# Side-chain replacements in a minibinder for a Novosphingobium endonuclease

A loop tryptophan marked one side of the site studied on the DNA/RNA non-specific endonuclease from Novosphingobium, a surface of nonpolar strand residues and loops rich in charged side chains. A 68-residue minibinder was varied against this site, with a script choosing each mutant of the running best. All structures and effects on binding were computed, by modelling interfaces and scoring them, and none was measured.

Target sequence: MPLEPYQILTNSLMAMRPGSDDWGGVLHELEAIWRQRYPKRSLDSWNPATRTGKRAASDLVWVSLNEFGMLDKHGIAYLFDIVGERLVGAYMVSQGKNPVSRKGEPDDRLKGHPLHDSSLFDRGHTIAHTLGGGCDINVVAQNSTVNRSGRRSMATGFRTLERRAVETPGSLYFVHWLYTGATGGEQVPTGVEQGLLLPRQAPEVYRFDN

Starting binder sequence: GETVRRTASEQLRHAAKRYESMRDNFLALAEFFEENGDPEVEAPVEALSNRSAMFRFFIELLKIARDM

A model of the two together, with the target as the first chain:
């Protein structure tokens, strides 16, 4: 059970005031966890919108989107590898259920997210549409069993935590895609970690094979 | 599928916010180039009207900015 790397978030979560929306310390640690485990040599990142971080030689870029206008001013933060053209992870603070329907919206899928046209993989949303996730950067080749787990039962599955995030406005929800850097499948992750964080509570994190 | 009931003006305002977020990322990168060096680049024509092609072009521009 891969909770161990996220245990370092416990002190920062316990230090938050009850009901706080100041996630800065927690997010600093979360980014460090993701960057240290990413299979690129450079662990630096940059954010061109805020002019922060280390640009030169960095493969990792922060992009923030609020495609449905229903999230807070920070939106969904995506950490994206622009060289490998693959998503490392995303986080957002839940504002409850997205009121905008998917029905009738154009869905121009990102070319860099390989759907290998098998029953094993879906074009999965990293951040669920119900939480405010859109398409393009948010779409990853997700194992069909993982993508659909927890839909029809209350057993713990990937969709179980998505629903809890929807039901828990103010929680910080994140998804981190795991890669081995391996042959032919560098854009298809081999694992996923999914977390729901609340001030004054231990981190709740699950890992699934992809 | 599910639908969301709103007034027509509310539907339009929600749609506008969605595109505004992507626009803001484009404008921030444009400002970066204006301040740090502004090379001429060729855009695929489909990036003018296809959202996925537009995102891929945005990624290419990020690569250029990284290397500057």

## The C-terminal end of helix 4

The first mutant was R66H, in binder helix 4. The arginine formed a salt bridge with target D59, hydrogen-bonded to the backbone of target A57 and S58, and lay against target I82. The replacement was predicted to be deleterious and was not kept. Histidine still reached S58 and I82 but lost A57 and the salt bridge, probably because it is shorter and mostly uncharged.

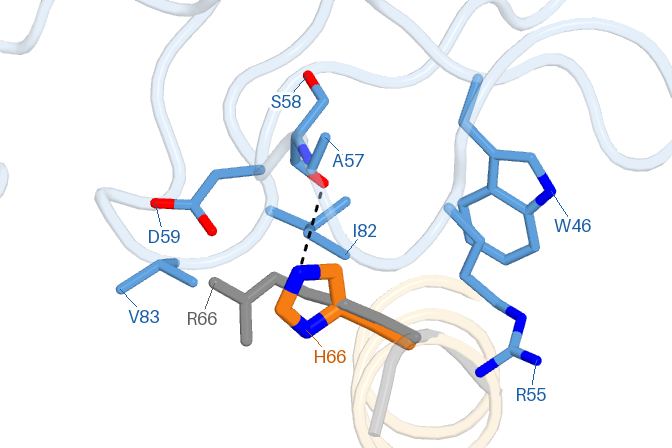
Binder R66H near target R55, A57, S58, D59 and I82, with the old side chain gray, the new one orange and target residues blue. Each close-up shows one of several predicted models, with close polar atoms joined by dashes; the text goes by what most predictions agree on, which may be fewer bonds.

One turn earlier, L62W replaced a leucine nestled among target W46, P48, V61 and I82. It was computed to be strongly unfavorable, and the starting design stood. The mutant could not be placed reliably on the target, so its contacts were unknown; an indole ring may simply have been too large for this nonpolar hollow.

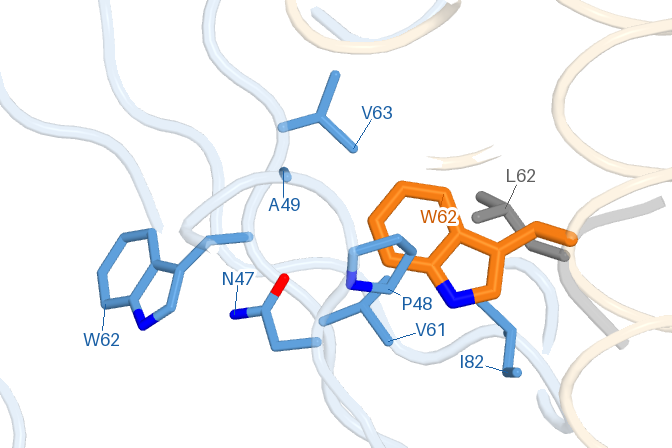
Binder L62W with target P48, V61, V63 and I82.

## The N-terminal segments and the target loops

K17N changed a helix 1 lysine that rested on target G69. It was predicted to be beneficial and became the running best. The asparagine touched target F68 and G69 and hydrogen-bonded to the F68 backbone, suggesting that a short amide suited this loop. Elsewhere, binder H14 gained contact with target F68 and a hydrogen bond to target E105, while binder V4 met target K103.

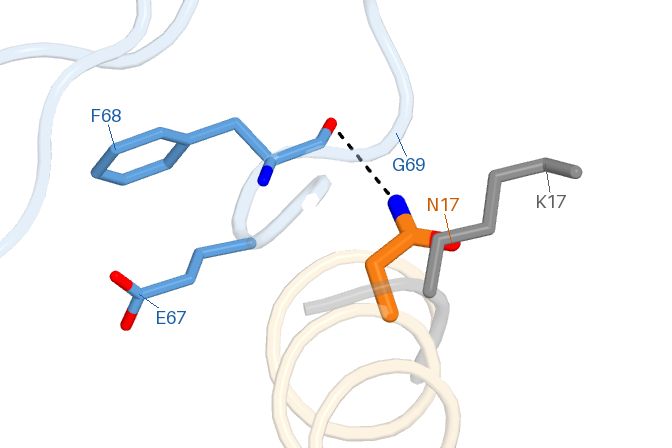
Binder K17N beside target E67, F68 and G69.

V4Y then replaced the strand 1 valine that leaned on target K103. The mutant was inferior by the score and was dropped. Tyrosine only grazed K103, and binder H14, R18 and F55 lost interactions with target E105, F68 and L110, respectively. The larger ring may have shifted how the binder sat.

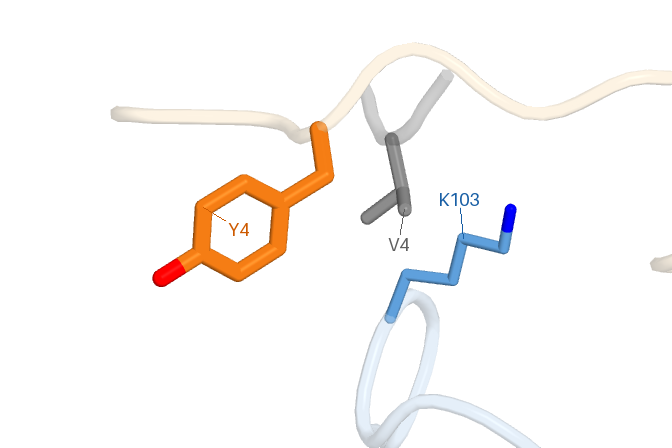
Binder V4Y near target K103, with the previous binder superimposed on the new pose.

A28S/A65L altered two alanines: A28 in helix 2 touched target A49, and the backbone of A65 in helix 4 hydrogen-bonded to target R55. The pair was predicted to weaken binding greatly and was discarded. Serine bonded to the backbone of target P48 instead, while leucine lay against target W46 and R55 without the hydrogen bond. Binder V4 and H14 also lost their recently gained contacts. Crowding at position 65 was a plausible cause, but neither replacement was tested alone.

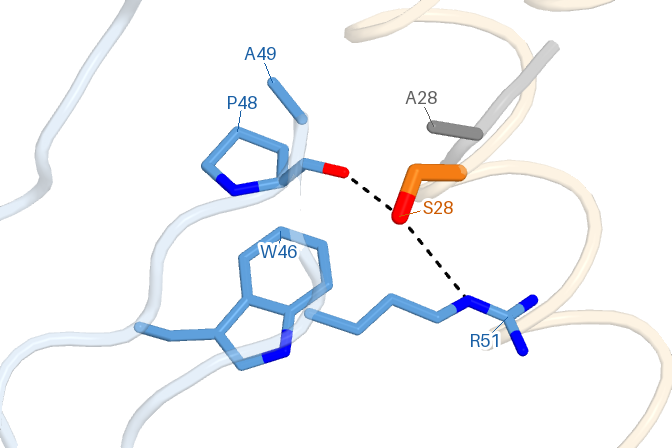
Binder A28S with target W46, P48, A49 and R51.

## The charged contacts and helix 2

In N17K/R18E, the asparagine next to target F68 and G69 reverted to lysine, and glutamate replaced an arginine that contacted target E67 and F68 and formed a salt bridge with target E105. This was computed to be unfavorable, leaving the running best unchanged. Neither new residue held a steady contact. The reversion undid an earlier gain, and the glutamate may also have been repelled by the nearby target acids.

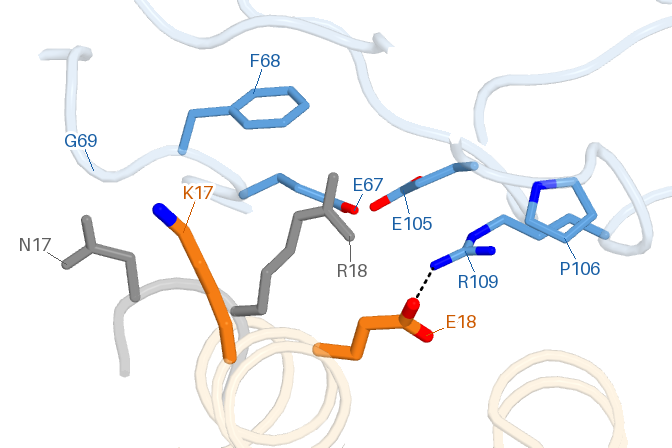
Binder N17K/R18E with target E67, F68, G69 and E105.

R66H recurred, now in the K17N background, where the arginine paired with target D59 and touched target A57, S58, I82 and V83. Here it was predicted to be strongly deleterious and was again rejected. Histidine hydrogen-bonded to D59 and the S58 backbone, but these bonds apparently could not substitute for a charge pair. Binder I59 also lost contact with target I82, as it had in the earlier histidine mutant.

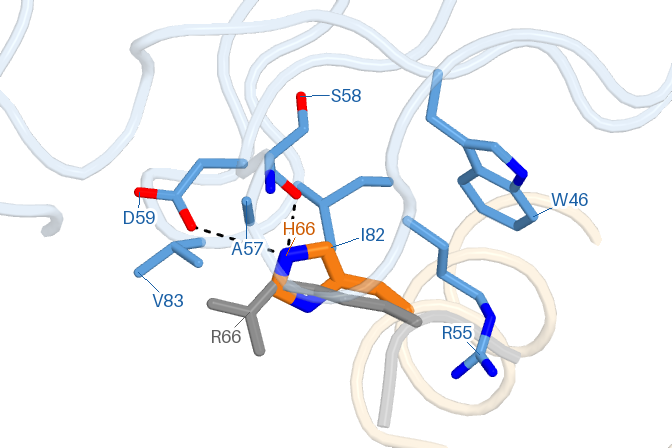
Binder R66H in the K17N background, with target A57, S58, D59, I82 and V83.

R18E/R51Q changed two binder arginines, R18 bridging to target E105 and R51, in helix 4, bridging to target E67 and D136. The mutant was predicted to weaken binding and was set aside. The glutamate retained a backbone hydrogen bond with target E67 and the glutamine bonded to target R109, but the salt bridges at both positions were gone. Lost charge complementarity was the likely cost, although it could not be apportioned between them.

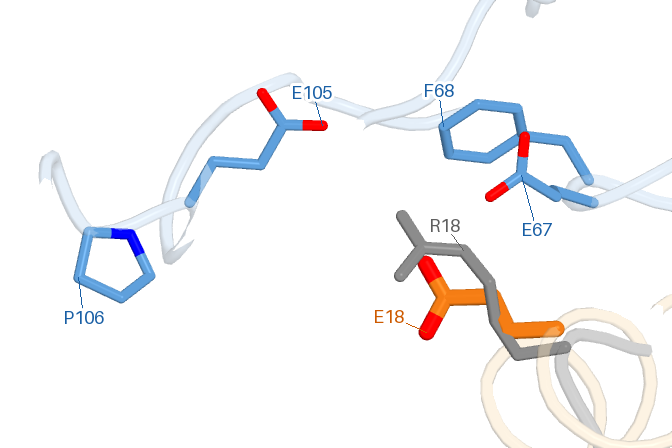
Binder R18E near target E67, F68, E105 and P106.

E20P replaced a helix 2 glutamate that had no lasting contact with the target. It was superior by the score and was carried forward with K17N. Proline made no steady contact either, and binder V4 and H14 lost packing against the target, so the contacts did not explain the gain. Proline restricts the backbone and may have stabilized the beginning of the helix.

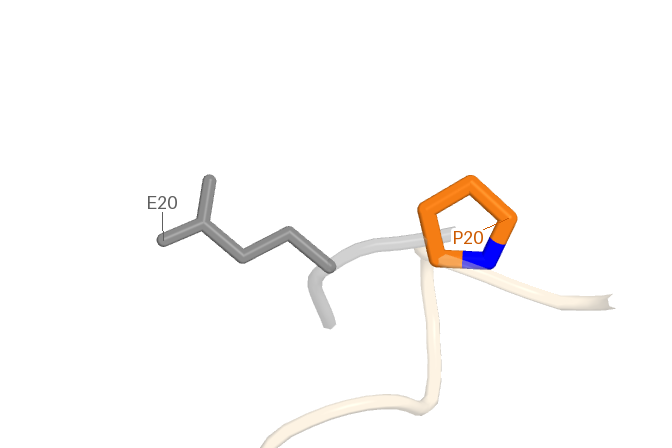
Binder E20P, with no target residue close enough to be drawn.

R66T came next. In the running best, this arginine paired with target D59, touched target S58 and bonded through its backbone to target R55. The replacement was computed to be highly unfavorable and was not adopted. Threonine touched only target I82, and binder L62 came away from target P48. A short, neutral side chain presumably could neither reach D59 nor complement its charge.

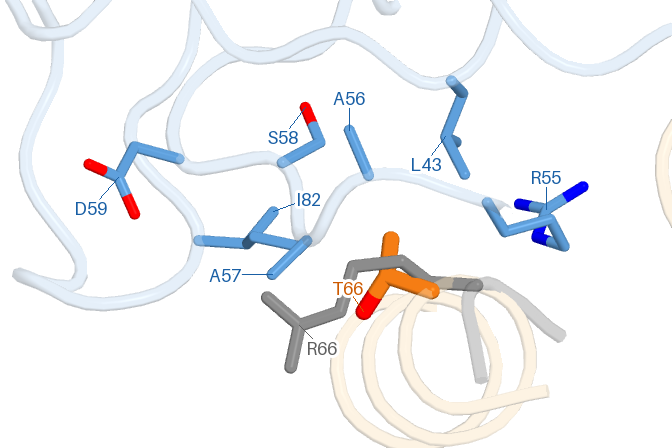
Binder R66T with target R55, S58, D59 and I82.

## The target-facing side of helix 4

A43I/I59L changed a strand 2 alanine with no steady target contact and a helix 4 isoleucine lying on target F80 and I82. The pair was predicted to strengthen binding, and both joined the running best. Binder I43 stayed out of the interface, and L59 retained only F80. The contacts offered no clear explanation, but isoleucine generally suits strands and leucine helices, so either might have steadied the binder's fold.

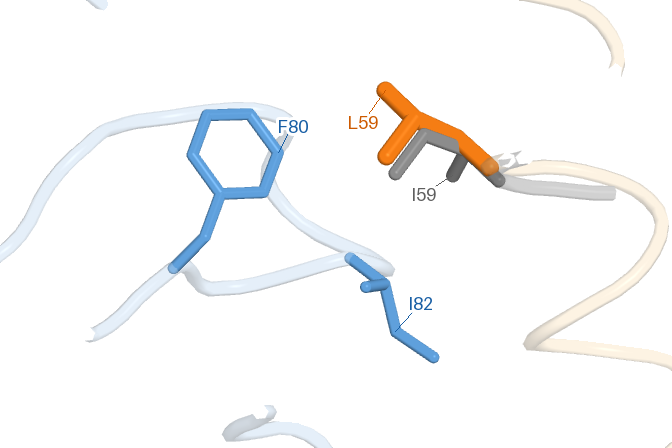
Binder I59L beside target F80 and I82.

L59F put an aromatic ring in place of that leucine, which sat against target F80. It was inferior by the score, so leucine stayed. Phenylalanine touched target F80, I82 and I137, and binder A65 gained contact with target W46. Broader contact was thus no guarantee of improvement, perhaps because the rigid ring fitted less comfortably than an aliphatic chain.

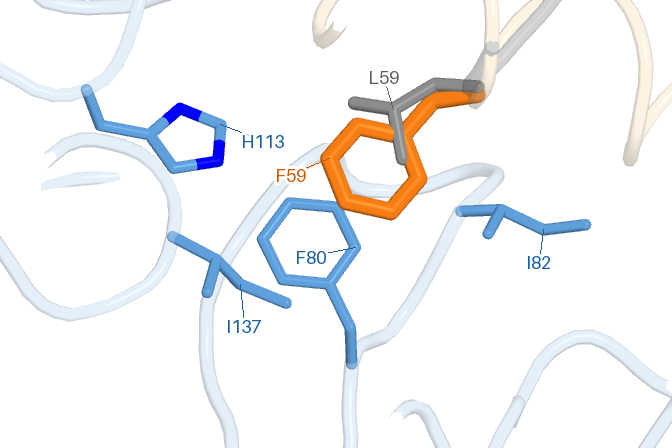
Binder L59F among target F80, I82, H113 and I137.

A65D/D67Y replaced the alanine whose backbone bonded to target R55 and an aspartate that just brushed the same residue. It was predicted to be strongly deleterious and was abandoned. No dependable bound arrangement emerged. A carboxylate at position 65 may have been costly near target W46, though the tyrosine could equally have contributed.

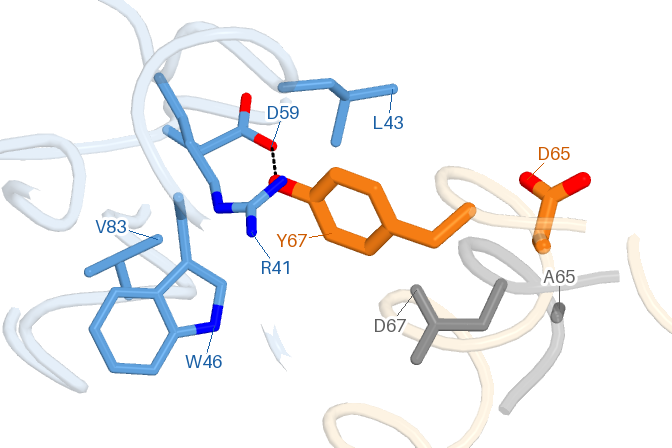
Binder A65D/D67Y with target R41, L43, W46, D59 and V83.

R66L exchanged the arginine that paired with target D59 and lay along target A57 and S58 for a nonpolar residue. It was far inferior by the score, and arginine was retained. The mutant's position on the target was uncertain. Like histidine and threonine, leucine lacks arginine's length and dependable positive charge, which pointed to a shared cause.

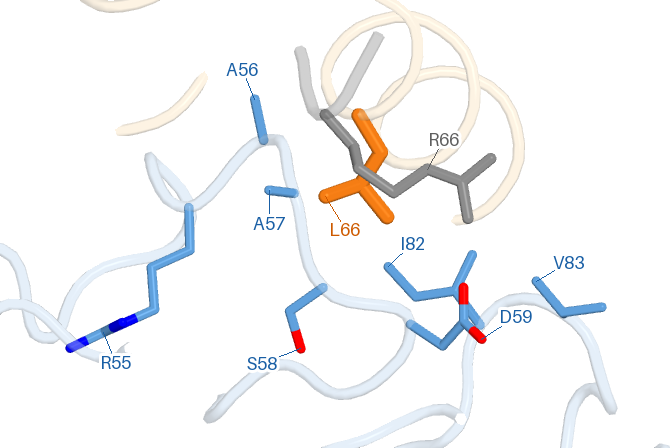
Binder R66L near target R55, A57, S58, D59 and I82.

R51K/F55M altered the binder arginine bridging target E67 and D136 and the phenylalanine resting on target D136 and I137. It was computed to be unfavorable and was not kept. Lysine preserved the salt bridges, whereas methionine lost I137. Binder R66 also traded its bond to target R55 for a bond to target S58 and contact with target I82. Reduced nonpolar packing was a reasonable explanation, but an effect of the lysine could not be excluded.

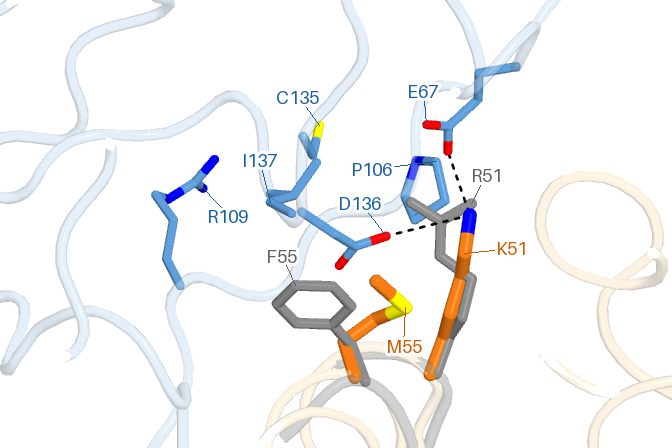
Binder R51K/F55M with target E67, R109, D136 and I137.

L62R/D67E changed the leucine seated among target W46, P48 and I82 and the aspartate in glancing contact with target R55. The mutant was predicted to weaken binding greatly, and the running best stood. The modelled complex was too uncertain to assign contacts. Burying a long, charged side chain at position 62 seemed the likelier cause, in keeping with the tryptophan result, although D67E was not examined separately.

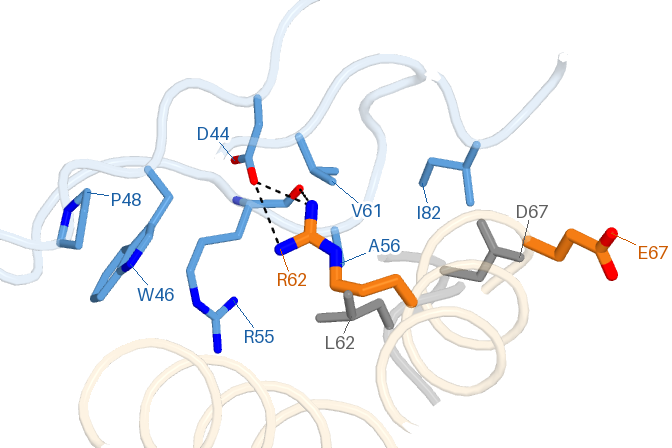
Binder L62R/D67E with target W46, P48, R55, V61 and I82.

## The interface as a whole

The best design overall carried K17N/E20P/A43I/I59L. It was far superior to the starting design by the score, and its interface was predicted with confidence.

Final binder sequence: GETVRRTASEQLRHAANRYPSMRDNFLALAEFFEENGDPEVEIPVEALSNRSAMFRFFLELLKIARDM

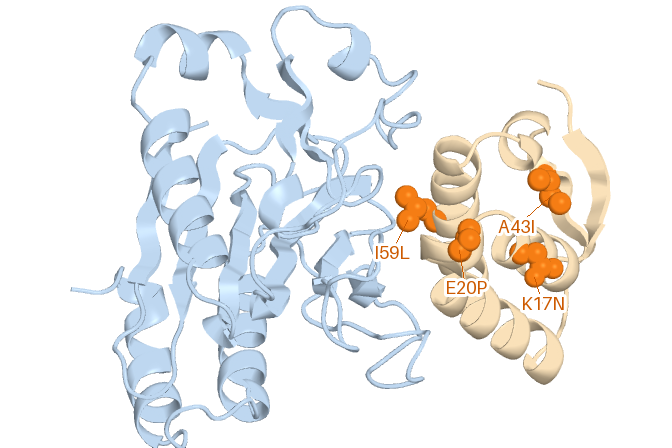
The final complex, with the target pale blue, the binder pale orange and side chains that differ from the start as orange spheres.

The predictions favored an interface carried mainly by binder helix 4. The clearest preferences were arginine at position 66, paired with target D59, and leucine at position 62, among target W46, P48 and I82. Leucine was also preferred to phenylalanine at position 59, against target F80. Paired replacements suggested, less firmly, a positive residue at position 51 for target E67 and D136, phenylalanine at position 55 for target I137, and a small alanine at position 65 beside target R55.

Helix 2 supported this surface, with binder M22 on target L65, N25 bonded to the backbone of target S64, F32 against target R55 and E35 paired with target R51, although these positions were not varied. The predictions also favored asparagine at binder position 17 and proline at 20, even though neither held a steady contact in the final model. They argued against shortening and neutralizing the side chain at position 66, against added bulk at 59 or 62 and, more tentatively, against charge at 62, bulk or charge at 65 and an acid at 18.